User: The target is an oligoribonuclease from Bacillaceae, possibly just one domain: MSQRDSKDHVNKKEAAKKEPTYNKSELVTNANAAFNVSPEVVVGALNSFEKEIFTVDEVKSAINKFMKRKV

The starting nanobody, numbered sequentially along its chain: QVQLQESGGGLVQAGGSLRLSCAASGSTFLFATMGWYRQAPGKEREFVAAINLVDITNYADSVKGRFTISRDNAKNTVYLQMNSLKPEDTAVYYCAVKALTPTSEEYWGQGTQVTVSS

Backbone model:
């Protein structure tokens, strides 16, 4: 299970990463604020993937494909 | 700990331009929204502009057409280009961001003074 450091007092210095990743629950919780879509759209867009963590670019691509396929 | 550092404020004549920047440090995550608020002396803090991760923007009516918000996710930085400035734009400008985390926490900068002389 991927874990971001949630305790600021424990790890203040972080190595630069190529791209941060997010789990489905974070993405669903922030669906409206981050992507201007309902939480259900994010659930639908990510449902077909066999993984639990995504980059922002992966999520944007998945949402775009999902919105094109929707009836 | 997330820290927000605003810059680019100052004194400018009416009709002039300034570009504000707000860089976030101490974060391993991007922000769902990044935005700007302002507070003039004796007034309530008011919304100016915001931008999300898909570059959808929202502006207060008083600044539409004059201000442009943008973000650079590689630098975790939000910008406010302020053109055609008016004395009424004089305020402390605050950067505010909403974390892309389970709790969607908000973080605020310390503010930068913008003063527009007539």
């Amino acid at each position: 299970m991927s874990q971001r450091d949630s305790k600021d007092h424990v790890n203040k210095k972080e190595a630069a990463k190529k791209e941060p990743t997010y789990n489905k629950s974070e993405l669903v919780t922030n669906a409206n604020a981050a992507f201007n879509v309902s939480p259900e759209v994010v659930v639908g867009a990510l449902n077909s993937f066999e993984k639990e963590i995504f980059t922002v670019d992966e999520v944007k691509s998945a949402i775009n494909k999902f919105m094109k396929r929707k009836v | 700990q997330v820290q927000l550092q605003e810059s680019g404020g100052g004194l400018v004549q009416a009709g002039g331009s300034l570009r504000l920047s707000c860089a976030a440090s101490g974060s391993t995550f991007l922000f769902a929204t990044m935005g700007w608020y302002r507070q003039a002396p004796g007034k309530e803090r008011e919304f100016v502009a915001a931008i999300n991760l898909v570059d959808i923007t929202n502006y207060a009516d008083s600044v539409k057409g004059r201000f442009t918000i943008s973000r650079d996710n590689a630098k975790n930085t939000v910008y406010l280009q302020m053109n055609s400035l008016k004395p009424e734009d004089t305020a402390v400008y605050y950067c505010a961001v909403k974390a892309l985390t389970p709790t969607s926490e908000e973080y605020w900068g310390q503010g930068t003074q913008v003063t527009v002389s007539s």

Advisor: All structures and outcomes here are computed, and none is measured.

User: What does P102Q do in the first trial?

Advisor: It brings a large predicted gain and becomes the working design. In the binder's CDR3, Pro102 rests against target Glu26. Gln102 keeps that contact and adds a hydrogen bond to target Ser25. Its flexible amide probably suits this polar stretch of helix, since proline's ring cannot form such a bond.

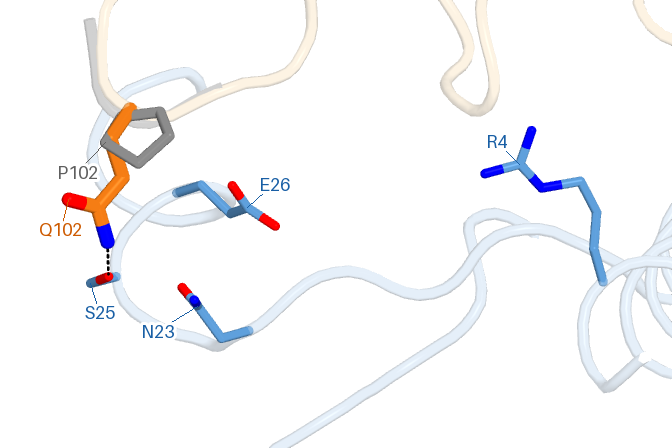
P102Q near target Ser25 and Glu26, with the old side chain gray, the new one orange and target residues blue. The close-ups each come from a single predicted structure, whose polar contacts are dashed; a bond that most other predictions lack is treated as absent in the text.

User: What about N52Y, in CDR2?

Advisor: The calculation strongly disfavors it, so Asn52 stays. Asparagine sits against target Ala34, whereas tyrosine lies against target Asn36. Binder Thr33 also trades packing on target Ala33 for a hydrogen bond to its backbone. The ring may be too bulky to settle beside Ala34.

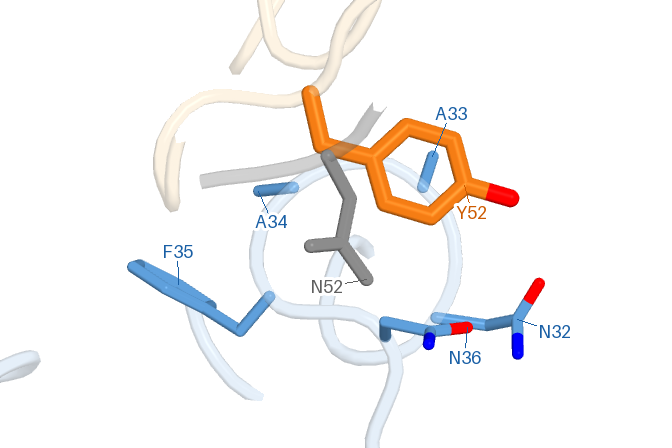
N52Y with target Ala33, Ala34, Phe35 and Asn36.

User: And L30Y, in CDR1?

Advisor: This variant is predicted to bind more weakly and is dropped. Like leucine, Tyr30 touches target Val56 and hydrogen-bonds through its backbone to target Tyr22. It also reaches target Pro20, while binder Leu100 picks up target Glu26. The added contacts leave the loss unexplained.

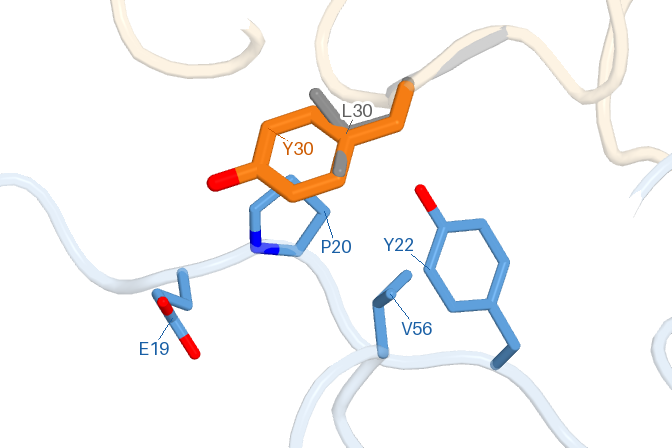
L30Y with target Pro20, Tyr22 and Val56.

User: How do L53F and Q102N fare together?

Advisor: The predicted effect is strongly negative, and neither is kept. In CDR2, Leu53 nestles against target Ala34, Phe35 and Val56, with backbone hydrogen bonds to Ala34 and Lys60. Binder Gln102 bonds to target Ser25. With a larger side chain at 53 and a shorter one at 102, the complex cannot be modelled reliably, and this trial cannot separate the swaps.

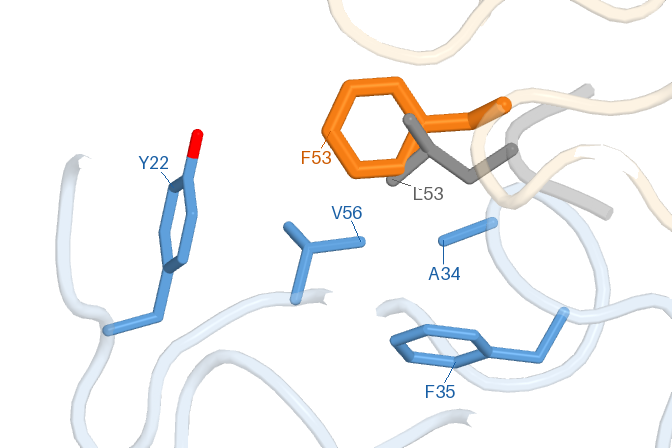
L53F with target Tyr22, Ala34, Phe35 and Val56.

User: What happens with T101L, in CDR3?

Advisor: A large predicted loss leaves Thr101 in place. Its backbone hydrogen-bonds to target Asn30, while the leucine variant has no dependable placement. Leucine has the same backbone groups, so threonine's side chain may matter by shaping the loop.

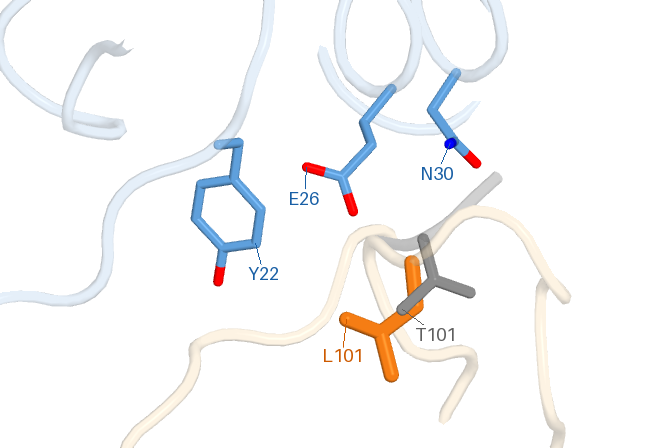
T101L with target Tyr22, Glu26 and Asn30.

User: And S104L, further along that loop?

Advisor: It is predicted to bind much more weakly, so Ser104 remains. Serine hydrogen-bonds to target Asn30, and leucine gives that up to lean on target Thr29. A nonpolar contact seems a poor substitute for a partner to Asn30's amide.

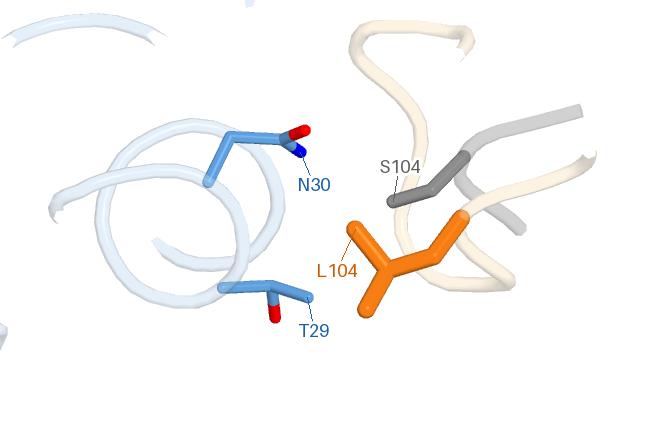
S104L with target Thr29 and Asn30.

User: What does N52T do?

Advisor: It is disfavored by the calculation and set aside. Thr52 only grazes target Ala33 and Ala34, losing asparagine's packing on Ala34. Binder Ala32 gains contact with target Asn30, and Thr33 again switches to bonding with target Ala33's backbone. Threonine is polar too, but its shorter, branched shape probably fills the space less well.

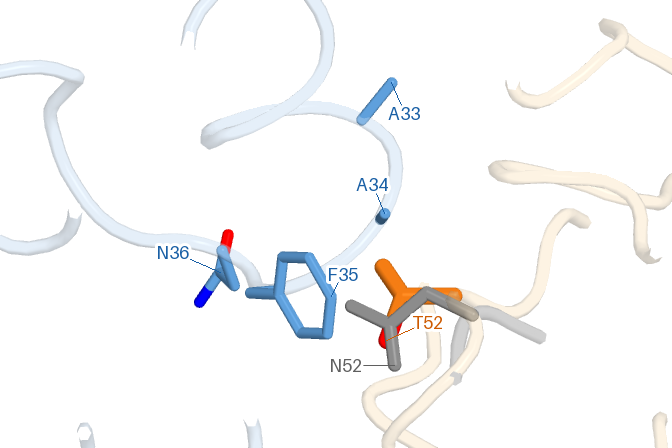
N52T with target Ala33, Ala34, Phe35 and Asn36.

User: How about L53F alone?

Advisor: The predicted effect is strongly negative, and Leu53 stays. No trustworthy pose emerges, so this swap is damaging even without Q102N. A rigid ring may not fit where leucine meets target Ala34, Phe35 and Val56 while holding its backbone close enough to hydrogen-bond.

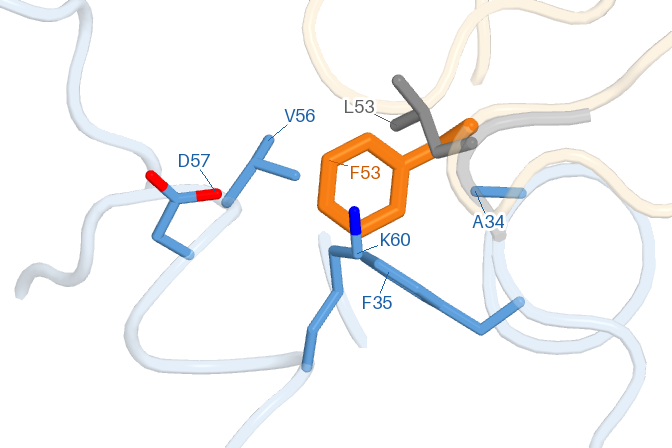
L53F laid onto the earlier design's pose, with target Ala34, Phe35, Val56 and Lys60.

User: What comes of N52W?

Advisor: It gives a large predicted loss and is discarded. Asparagine fits against target Ala34, but with tryptophan the binder's placement is uncertain. Together with tyrosine, this suggests little room for an aromatic ring.

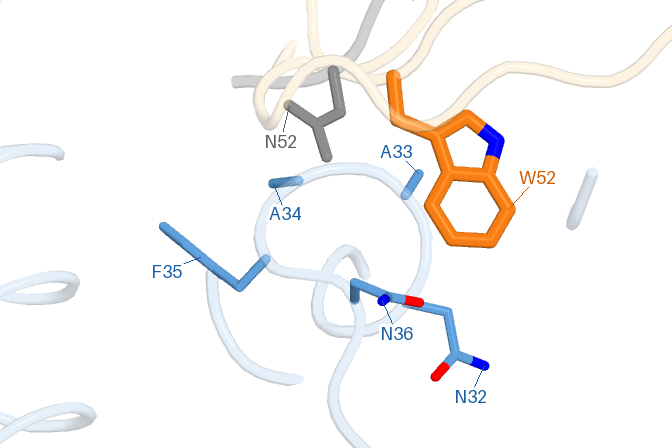
N52W with target Ala33, Ala34, Phe35 and Asn36.

User: And T101G?

Advisor: The calculation strongly disfavors it, so the working design is unchanged. There is no reliable model to show whether the backbone bond to target Asn30 survives. Glycine may loosen CDR3, and since leucine also loses, neither removing nor enlarging the side chain appears to suit this position.

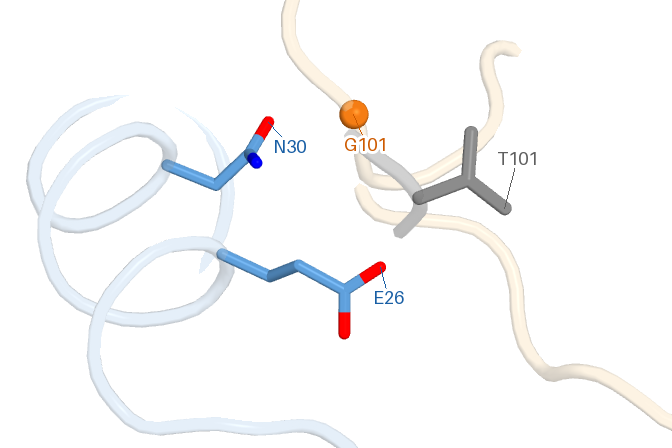
T101G with target Glu26 and Asn30.

User: What if L30Y is paired with I56K, in CDR2?

Advisor: The pair is predicted to bind more weakly and is not carried forward. Tyr30 again adds target Pro20 to leucine's contacts with Tyr22 and Val56. Lys56 lies against target Asn36, as isoleucine does, with no new bond from its charge. Binder Thr33 shifts from packing to backbone bonding at target Ala33. L30Y already loses alone, so lysine's own effect is unclear.

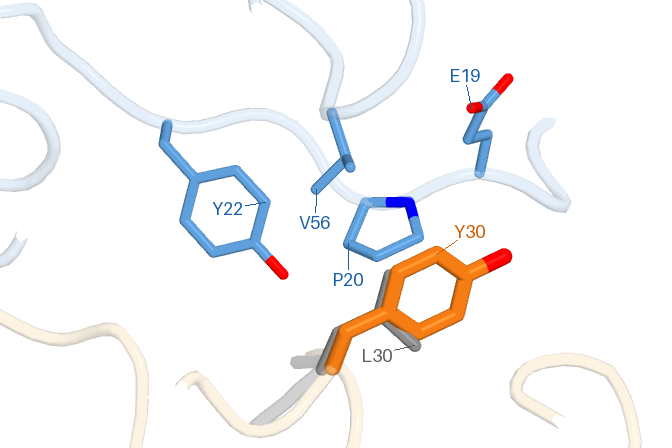
L30Y with target Pro20, Tyr22 and Val56.

User: What does L53G do?

Advisor: Predicted binding is much weaker, and leucine is retained. Glycine leaves no side chain to cover target Ala34, Phe35 and Val56, and the model finds no convincing arrangement. Given the phenylalanine result, this nonpolar patch seems to need filling with something of the right size.

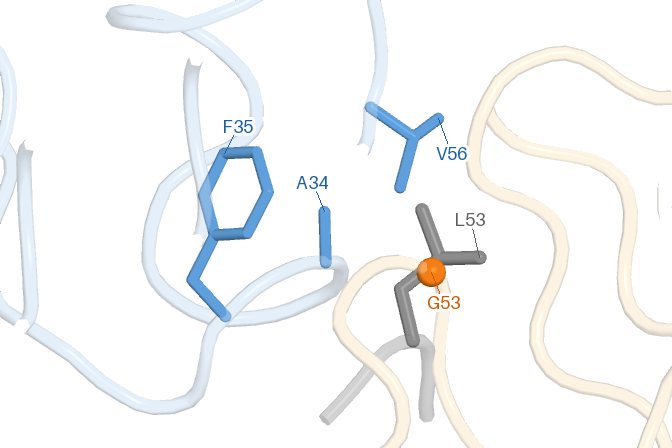
L53G with target Ala34, Phe35 and Val56.

User: How about T33V, in CDR1, with L53I?

Advisor: The predicted effect is negative, so both are dropped. Val33 still touches target Ala33. Ile53 keeps leucine's three packing partners but lacks its backbone bonds to target Ala34 and Lys60, and binder Leu30 loses target Val56. New contacts join binder Ala32 to target Asn30 and binder Asn52 to target Ala34's backbone. Isoleucine's branching near the backbone may shift the loop, though neither swap is isolated.

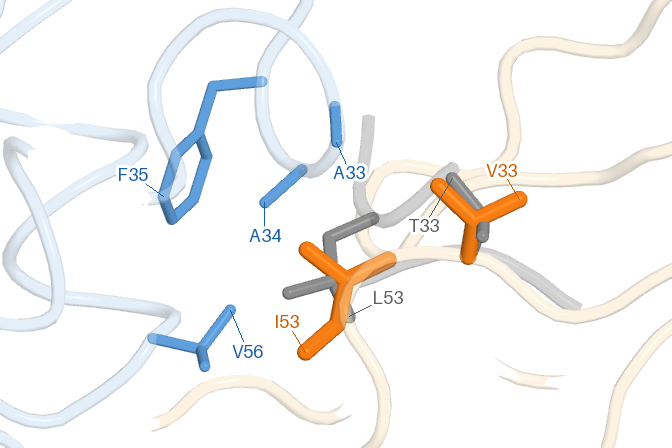
L53I and T33V with target Ala33, Ala34, Phe35 and Val56.

User: And A32G, also in CDR1?

Advisor: A large predicted loss keeps Ala32 in the working design. Alanine sits against target Ala33 and Ala34, and the glycine variant cannot be placed with confidence. That methyl group may complete a snug fit against the helix, steady the loop, or both.

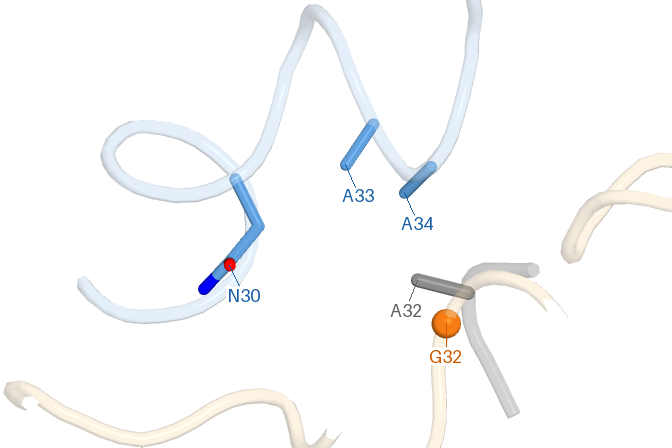
A32G with target Asn30, Ala33 and Ala34.

User: What about F29W in CDR1 with L100V in CDR3?

Advisor: They are strongly disfavored by the calculation, and neither is adopted. Phe29 packs against target Tyr22, whereas Trp29 merely brushes it and Pro20. Val100 keeps leucine's contacts with target Tyr22 and Asn30, using a shorter side chain. Poorer coverage of Tyr22 is a plausible cause, but either swap could be responsible.

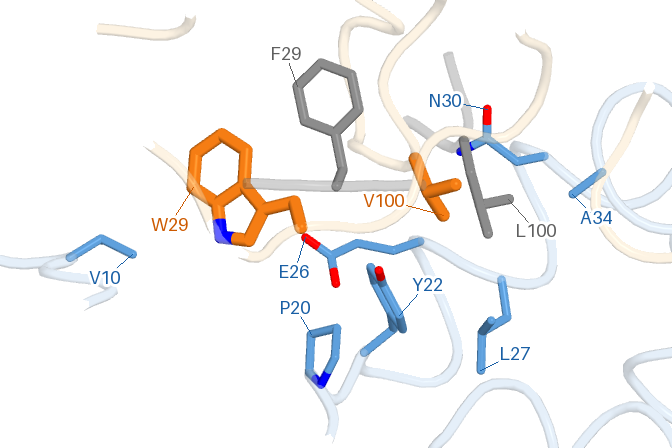
F29W and L100V with target Pro20, Tyr22 and Asn30.

User: What do S27A, in CDR1, and I56S do?

Advisor: The pair is predicted to bind more tightly and joins P102Q in the working design. Binder position 27 has no consistent target contact with either residue. Ser56 replaces isoleucine's packing on target Asn36 with a hydrogen bond. Binder Asn52 now bonds to Asn36 too, and Ala32 gains target Asn30. Giving Asn36's amide polar partners is a likely explanation, although S27A could contribute indirectly.

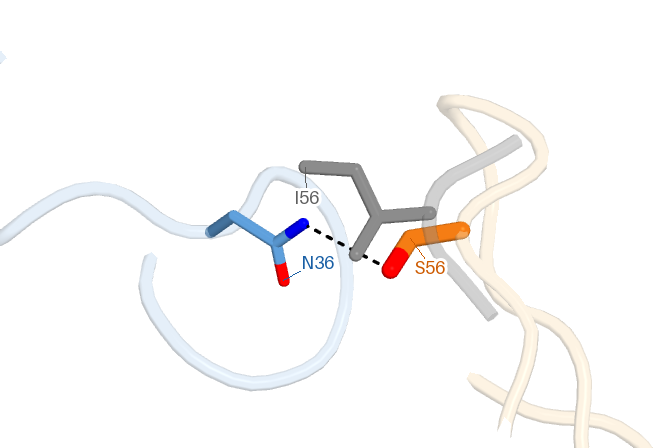
I56S with target Asn36.

User: How does S56G fare with A99T, in CDR3?

Advisor: The predicted effect is strongly negative, so Ser56 and Ala99 stay. Glycine loses serine's hydrogen bond and hardly reaches target Asn36, while binder position 99 only skims target Asn30 either way. Binder Ala32 loses Asn30, and Gln102 loses a bond it makes in the working design to target Glu26's backbone. The missing hydroxyl may matter, but threonine could also disturb CDR3.

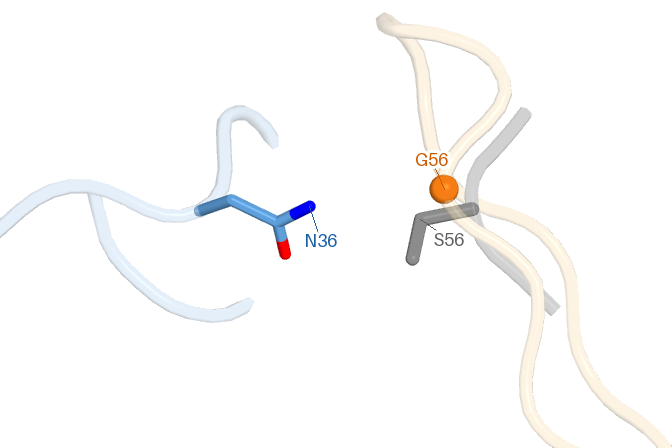
S56G with target Asn36.

User: And L30Y with T101V?

Advisor: This variant is predicted to bind much more weakly and is set aside. Tyr30 makes the same contacts as before. Val101 touches target Tyr22 but lacks threonine's backbone bond to target Asn30. Binder Ala32 also loses Asn30, and Gln102 loses its packing on target Ser25 and its bond to Glu26's backbone. L30Y alone costs less in an earlier design, hinting that threonine's hydroxyl, absent from valine, helps organize CDR3.

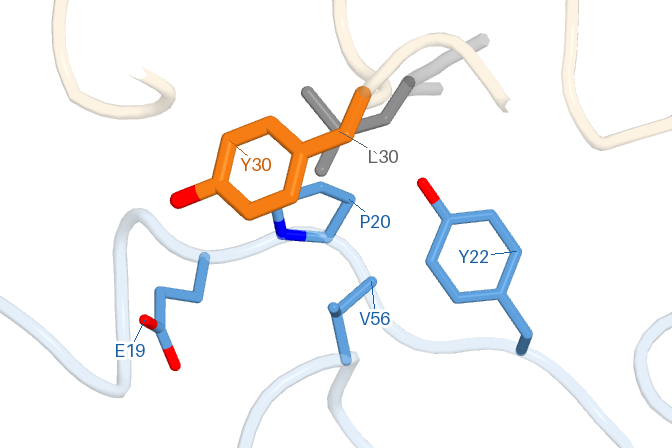
L30Y with target Pro20, Tyr22 and Val56.

User: What about F29I with N52I?

Advisor: The result is a large predicted loss, and neither is kept. The swaps remove the binder's aromatic ring beside target Tyr22 and the amide that touches target Ala34 and bonds to Asn36. Isoleucine can reproduce neither feature, but without a credible pose or separate trials the cause remains open.

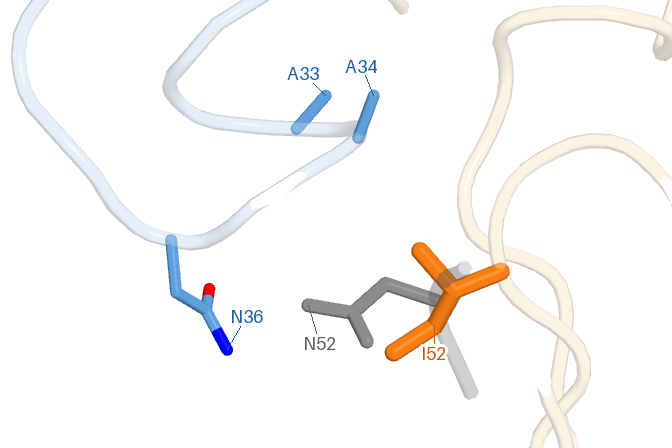
N52I with target Ala33, Ala34 and Asn36.

User: Which design is best overall, and what does this target want from a binder?

Advisor: The best carries S27A, I56S and P102Q. It has a confidently modelled interface and is predicted to bind much more tightly than the start: QVQLQESGGGLVQAGGSLRLSCAASGATFLFATMGWYRQAPGKEREFVAAINLVDSTNYADSVKGRFTISRDNAKNTVYLQMNSLKPEDTAVYYCAVKALTQTSEEYWGQGTQVTVSS

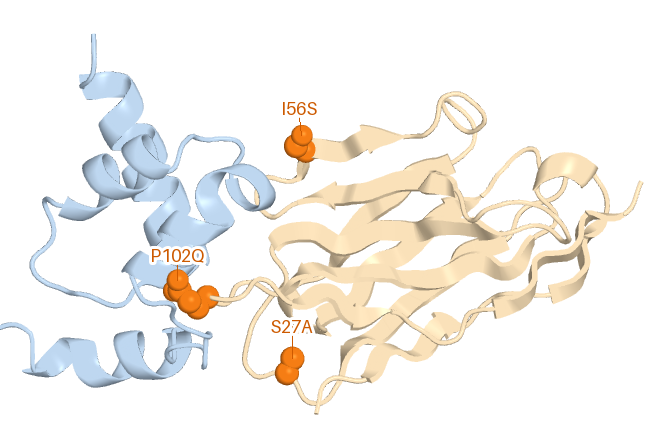
The final complex, with the target pale blue, the binder pale orange and side chains that differ from the start as orange spheres.

The predictions favor a closely fitted nonpolar center. Binder Leu53 covers target Ala34, Phe35 and Val56, with Val54 beside it on target Phe35 and Lys60. Small Ala32 and Thr33 lie against the helix at target Ala33, while binder Phe29, Leu30 and Leu100 gather around target Tyr22.

On either side, they favor uncharged hydrogen-bonding residues. Binder Gln102, the only swap that gains on its own, ends up bonding to target Ser25, Thr29 and the backbone of Glu26. Ser104 and the backbone of Thr101 engage target Asn30. Asn52 and Ser56 pair with target Asn36, though the evidence for Ser56 comes from paired swaps.

In the binder, the predictions argue against aromatic rings at 52 and 53, tyrosine at 30, threonine at 52, glycine at 32, 53 and 101, and leucine at 101 and 104. Shape and hydrogen-bond partners appear to count for more here than added bulk.